Student: The target is a bacterial archease: MSSAASPKRYEQLEHSGDIRIKVFGESLKNLYVNAGYALFDIITDAEKIKSELAETVEASGNDREELIVNWLSELNYLYLTERKIFNKFEIDRLTETELSATAIGEKFNPRHHKLKKEIKAVTFHDLEIQQRAKHWETKIVFDI

The starting nanobody, numbered sequentially, is: EVQLVESGGGLVQAGGSLRLSCVASGITVRTSFLAWYRQPPGNERDWVATIFRDMILYADSVKGRFTVSRDNAKNTLYLQMNSLEPEDTATYYCWDYKNEIWGQGTLVTVSS

A model of the two together, with the target as the first chain:
Amino acid sequence: MSSAASPKRYEQLEHSGDIRIKVFGESLKNLYVNAGYALFDIITDAEKIKSELAETVEASGNDREELIVNWLSELNYLYLTERKIFNKFEIDRLTETELSATAIGEKFNPRHHKLKKEIKAVTFHDLEIQQRAKHWETKIVFDI
Amino acid sequence: EVQLVESGGGLVQAGGSLRLSCVASGITVRTSFLAWYRQPPGNERDWVATIFRDMILYADSVKGRFTVSRDNAKNTLYLQMNSLEPEDTATYYCWDYKNEIWGQGTLVTVSS
């Protein structure tokens, strides 16, 4: 009897220059969660992030696409300004234009965390959130 | 006044089990961000597990062996430790994130 594979959160797509990924979710909430995870897995090794602090994150936008960009940009801003890294997310409220979540993680410490990439910006390039038969997906392009 | 009091530590042989308790006053265990840490002899305090709302999160070194739970009526946080190894020897602390309060700790010694 074969074991079931764990659901994939994201995959990196080939691209020169910028970082391009495809994010998957069983639900729209799960898509936003997996996008957040992917952001910190690009920055460092998200699997190794400890659960030592919590941050409430609010975001808004005019549609789902702007909302996911603003969500990821708020998370990236917390890394850039406060060196907070996250690998667990609980979305408390999600509409097409509003998001409230609790992000769980720790402070980045170069003695324990490897910096893989820094992300300058989350872009709208190729961004289109799509519902497929059994899942949600989107492409996301990060400017480094 | 916020207080956290750990108990349940002791000497146990490798492969054995212990359950630690952390009795809280001045905070509500059900809604608090609480964690277990441990400090091995001569080493730094290290994160073990966190409980917050419906999330229970574990350090890799203890996953599958340790279980966090709480009893809201007794305002008590628990750490069930199974399959103990000598490397688990440490003073165990509970910690309240919001108030930055530590308990006094309870010593766990695992003999081979």

Tutor: All the structures and outcomes here are model predictions, untested by experiment.

Student: The first step is L57Y+Y97F. Leu57, in CDR2, rests against the target's Ser51 and Lys88, and Tyr97, in CDR3, against its Leu53. Is predicted binding diminished?

Tutor: Yes, diminished. The variant has no reliable placement on the target. One change adds bulk and a hydroxyl, the other removes a hydroxyl, and either could be responsible.

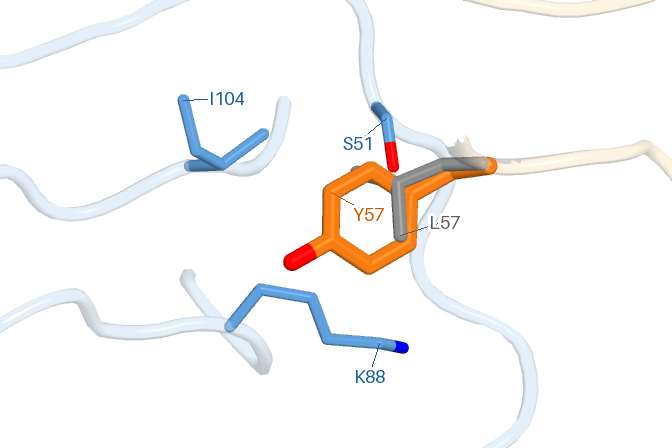
L57Y overlaid on the earlier pose near target Ser51, Lys88 and Ile104, with the old side chain gray, the new one orange and target residues blue. In every panel, a dashed line is a polar contact in that particular model; the description keeps to bonds found in a majority of the models.

Student: What's the verdict on L57Y+Y97G, at the same two contacts?

Tutor: Unfavourable, with weaker predicted binding and another uncertain pose. Tyr57 is common to both variants, but each also alters position 97, so the cause is unresolved. We keep the starting design.

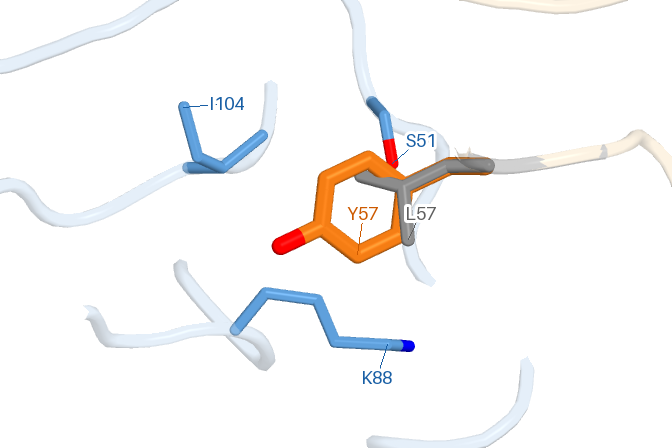
L57Y overlaid on the earlier pose beside target Ser51, Lys88 and Ile104.

Student: Is L57M alone, beside the target's Ser51 and Lys88, predicted to be deleterious?

Tutor: No, it is highly advantageous. Met57 keeps both contacts and adds the target's Ile104, probably because its longer side chain reaches that hydrophobic surface. This becomes the working design.

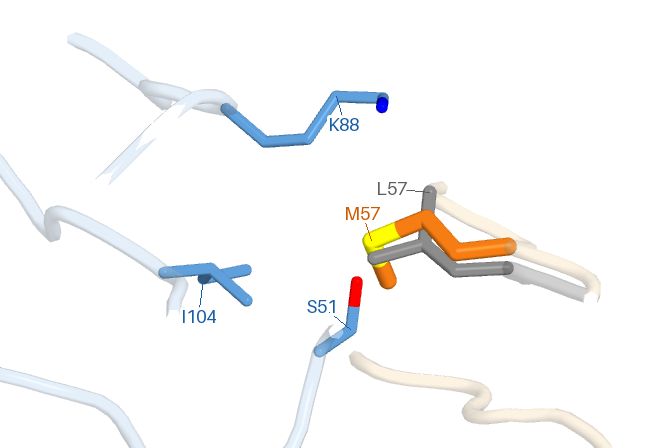
L57M with target Ser51, Lys88 and Ile104.

Student: Thr50, in CDR2, touches the target's Ser51 and hydrogen-bonds to its backbone. Tell me whether T50V gains or loses affinity.

Tutor: It loses a great deal of predicted affinity, and no convincing complex emerges. Valine has nearly threonine's shape but no hydroxyl, which suggests that the hydrogen bond matters.

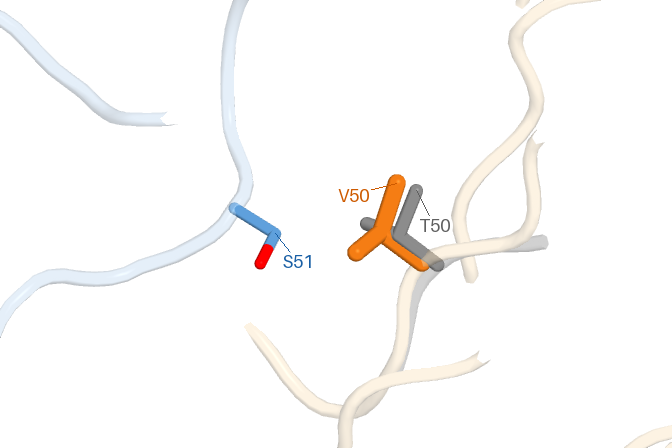
T50V overlaid on the earlier pose at target Ser51.

Student: If T50H went into that same spot by the target's Ser51, would the complex be more or less stable?

Tutor: Much less stable in the prediction, with no dependable pose. Histidine can hydrogen-bond, but its ring is probably too big this close to the target's backbone. Thr50 stays.

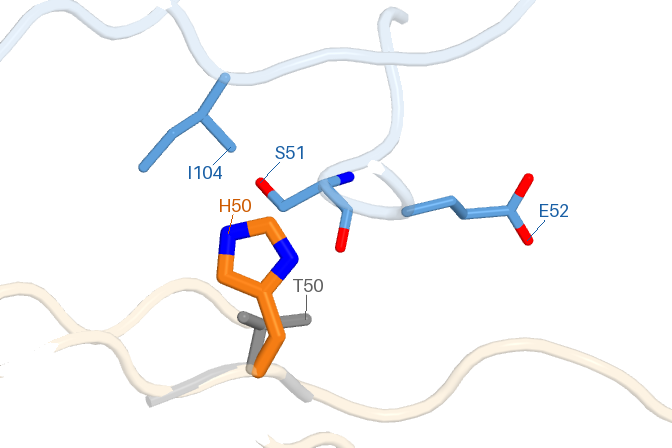
T50H overlaid on the earlier pose near target Ser51, Glu52 and Ile104.

Student: In the working design, CDR2's Arg53 forms salt bridges with the target's Glu90 and Asp92. Tyr97 touches the target's Leu53 and Ala54, hydrogen-bonding to the latter's backbone. Is predicted binding diminished with R53N+Y97V?

Tutor: Yes, and the nanobody sits differently. Asn53 finds no lasting partner, while Val97 touches the target's Ile104 and makes a backbone hydrogen bond with its Lys88. Losing both sets of polar contacts may unseat the original arrangement. We keep neither change.

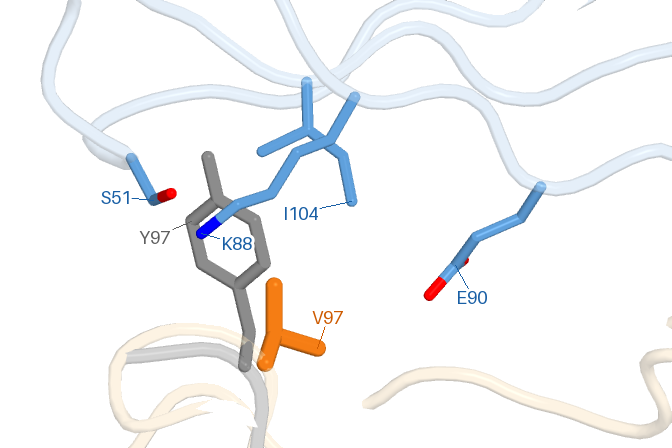
Y97V with the old binder overlaid on the new pose, near target Ser51, Lys88, Glu90 and Ile104.

Student: What's the verdict on R53F+Y97H, replacing those same two residues?

Tutor: Very unfavourable, with much weaker predicted binding and no trustworthy placement. Phenylalanine cannot pair with the target's acidic side chains, though histidine may contribute to the loss too.

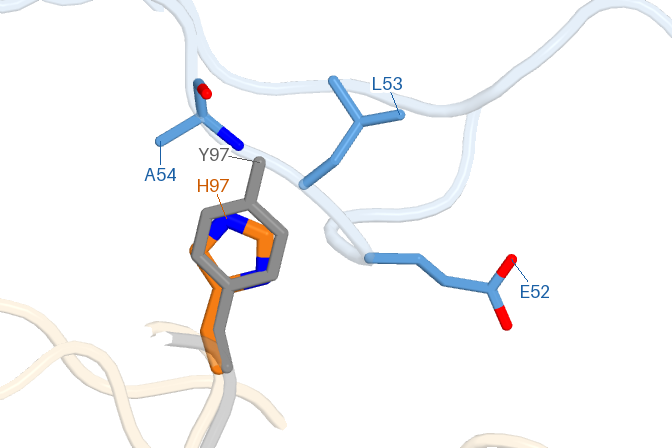
Y97H overlaid on the earlier pose beside target Glu52, Leu53 and Ala54.

Student: T50S+Y97Q alters the residues that hydrogen-bond to the target's backbone at Ser51 and Ala54. Is it predicted to be deleterious?

Tutor: No, it is advantageous, and both changes enter the working design. Ser50 and Gln97 preserve those bonds, Gln97 still touches the target's Leu53, and the binder's Phe52 now meets the target's Ala54. Slimmer polar side chains may let the surfaces settle together, but neither change can take sole credit.

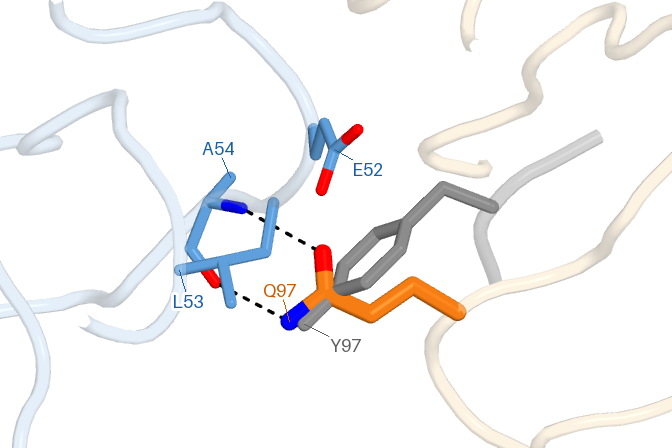
Y97Q with target Glu52, Leu53 and Ala54.

Student: Trp95, in CDR3, only grazes the target's Glu52. Does W95M gain or lose affinity?

Tutor: It loses predicted affinity heavily, and its position on the target becomes uncertain. So faint a contact doesn't explain that; perhaps the tryptophan supports the nanobody's own binding surface.

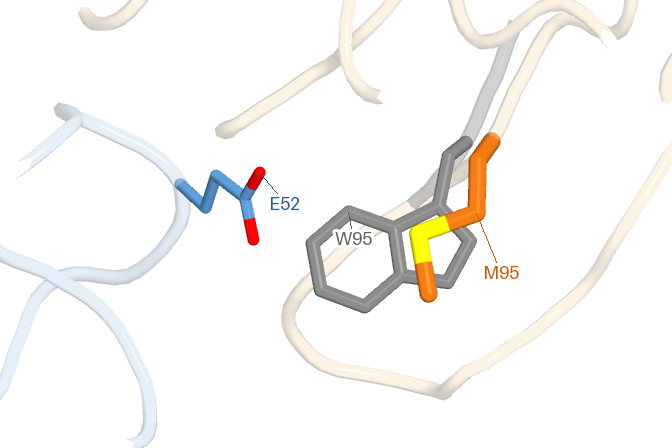
W95M near target Glu52.

Student: Ser50 bonds to the target's Ser51 backbone, while Arg53 now pairs with the target's Asp92 and hydrogen-bonds to its Thr102. Would S50M+R53K make the complex more or less stable?

Tutor: Far less stable, as modelled, with no credible pose. Lysine keeps the charge, whereas methionine removes the hydroxyl and adds bulk. I suspect position 50, though this pair cannot settle it.

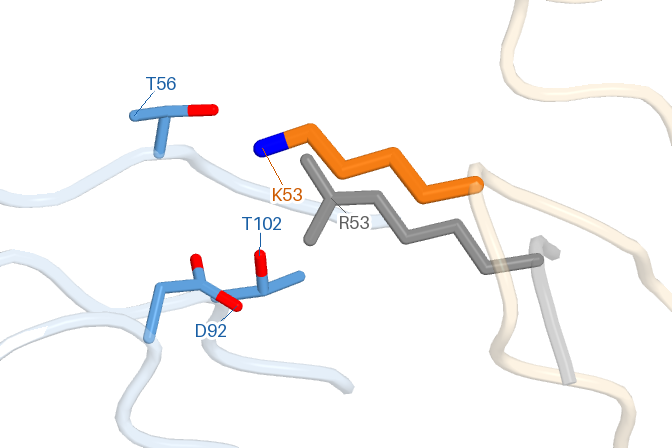
R53K near target Thr56, Asp92 and Thr102.

Student: Phe52, in CDR2, lies against the target's Ala54 and Thr102. Is predicted binding diminished with F52Q?

Tutor: Yes, greatly, and the docking is unreliable. A flexible polar side chain probably cannot cover those small residues as a flat ring does. Phe52 stays.

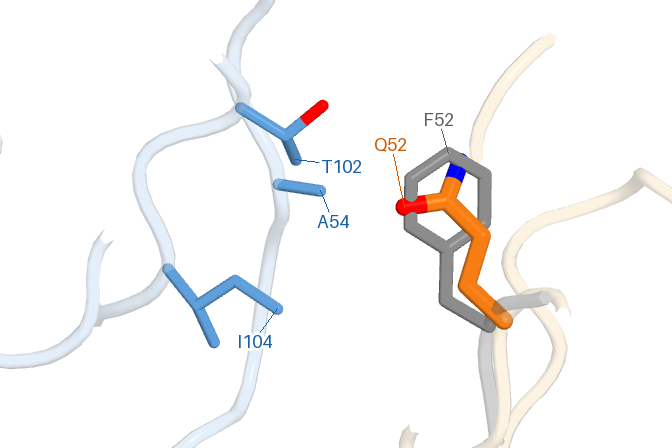
F52Q near target Ala54, Thr102 and Ile104.

Student: Phe33, in CDR1, contacts the target's Glu52, Leu53, Ala54 and Ile104. What's the verdict on F33W?

Tutor: Strongly unfavourable: predicted binding is much weaker, with no well-defined pose. Phenylalanine is already closely surrounded, so the larger ring system probably lacks room.

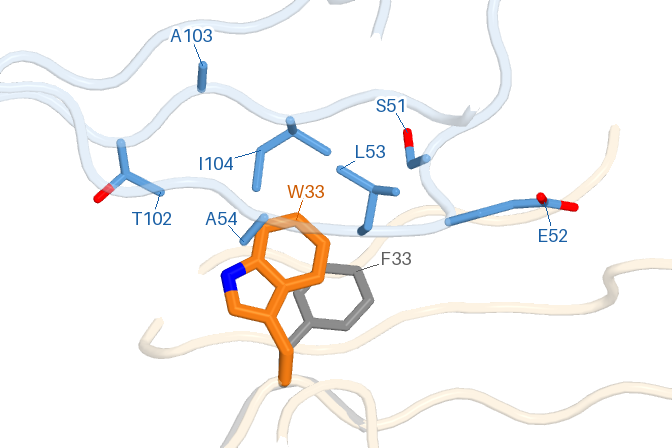
F33W overlaid on the earlier pose among target Ser51, Glu52, Leu53, Ala54, Thr102, Ala103 and Ile104.

Student: Met57 touches the target's Ser51, Lys88 and Ile104. Is M57F predicted to be deleterious?

Tutor: No, it is advantageous and joins the working design. Phe57 keeps all three contacts, perhaps filling the space better. In the framework, Tyr37 gains a hydrogen bond to the target's Glu52 and Glu44 a salt bridge to its Arg111, while the binder's Met55 leaves the target's Ile104. So a ring can fit here; the Tyr57 variants may have suffered from the hydroxyl or from their changes at 97.

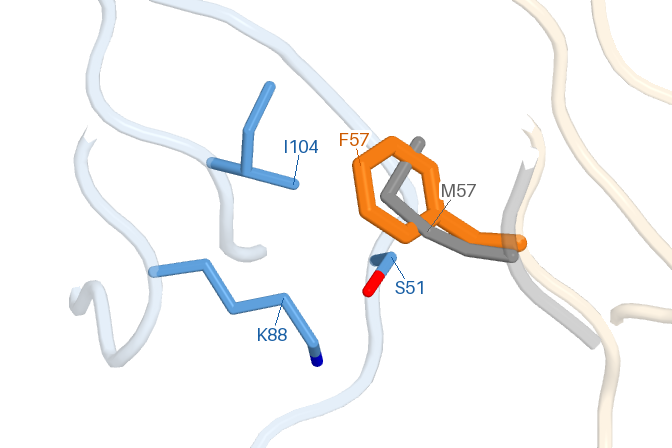
M57F with target Ser51, Lys88 and Ile104.

Student: Arg53 still engages the target's Asp92 and Thr102. Tell me whether R53K alone gains or loses affinity.

Tutor: Neither; predicted affinity is about unchanged, and we retain arginine. Lys53 merely brushes the target's Thr102 and lacks the salt bridge, so that bond seems dispensable, though positive charge near the acidic patch may still help. This also points to S50M as the problem in the earlier pair.

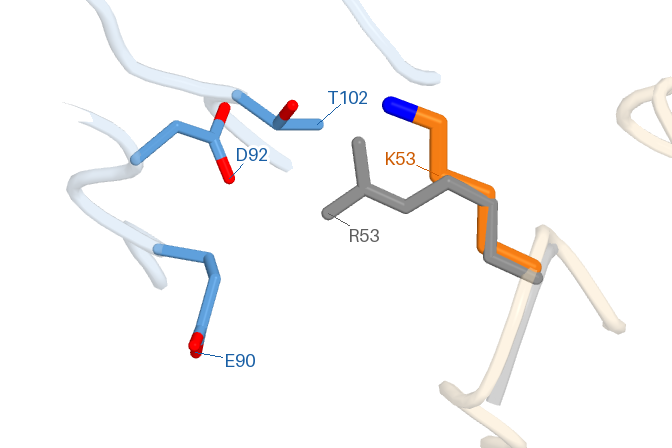
R53K near target Glu90, Asp92 and Thr102.

Student: If W95R went in, where tryptophan skims the target's Glu52, would the complex be more or less stable?

Tutor: Much less stable, by prediction. Arg95 makes no persistent target contact, despite the nearby acid. The binder's Trp47, Phe52 and Gln97 lose their packing against the target's Glu52, Thr102 and Leu53, respectively, and its Asp60 approaches the like-charged target Glu47. New contacts from the binder's Met55 and Gln97 evidently don't compensate. Again, Trp95 seems to hold its neighbours in place.

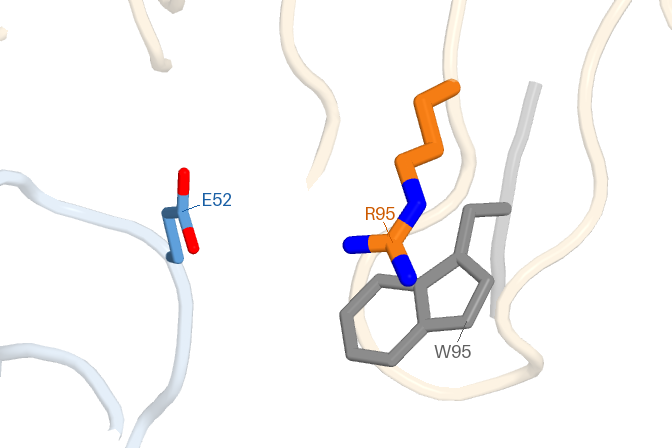
W95R near target Glu52.

Student: Which design is best overall?

Tutor: The one carrying T50S+L57F+Y97Q, predicted to bind far better than the start and with a confidently modelled interface: EVQLVESGGGLVQAGGSLRLSCVASGITVRTSFLAWYRQPPGNERDWVASIFRDMIFYADSVKGRFTVSRDNAKNTLYLQMNSLEPEDTATYYCWDQKNEIWGQGTLVTVSS

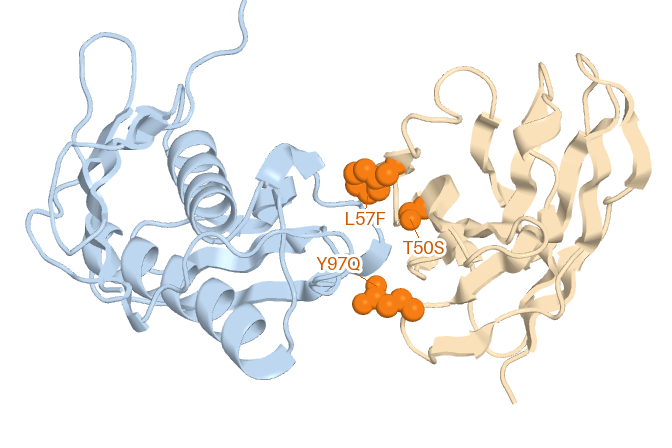
The final complex, with the target pale blue, the binder pale orange and the side chains that differ from the start as orange spheres.

Student: What does this target want from a binder?

Tutor: The predictions favor close contact along its loop and strand from Lys50 to Ala54. The binder's position 50 wants a small hydroxyl-bearing side chain for the target's Ser51 backbone, and glutamine at 97 suits the Ala54 backbone.

They also favor phenylalanine at 33 over the target's Glu52 to Ala54, at 52 over its Ala54 and Thr102, and at 57 against its Ser51, Lys88 and Ile104. Trp95 is worth keeping despite its minimal contact, and arginine or lysine serves at 53, near the target's Asp92.

The framework contributes too, though no step varies these residues: Trp47 covers the target's Lys50 to Glu52, Tyr37 bonds to its Glu52, and Glu44 and Asp46 pair with its Arg111 and Lys50.

The predictions argue against bulk or a missing hydroxyl at 50, a larger ring at 33, glutamine at 52, and methionine or arginine at 95.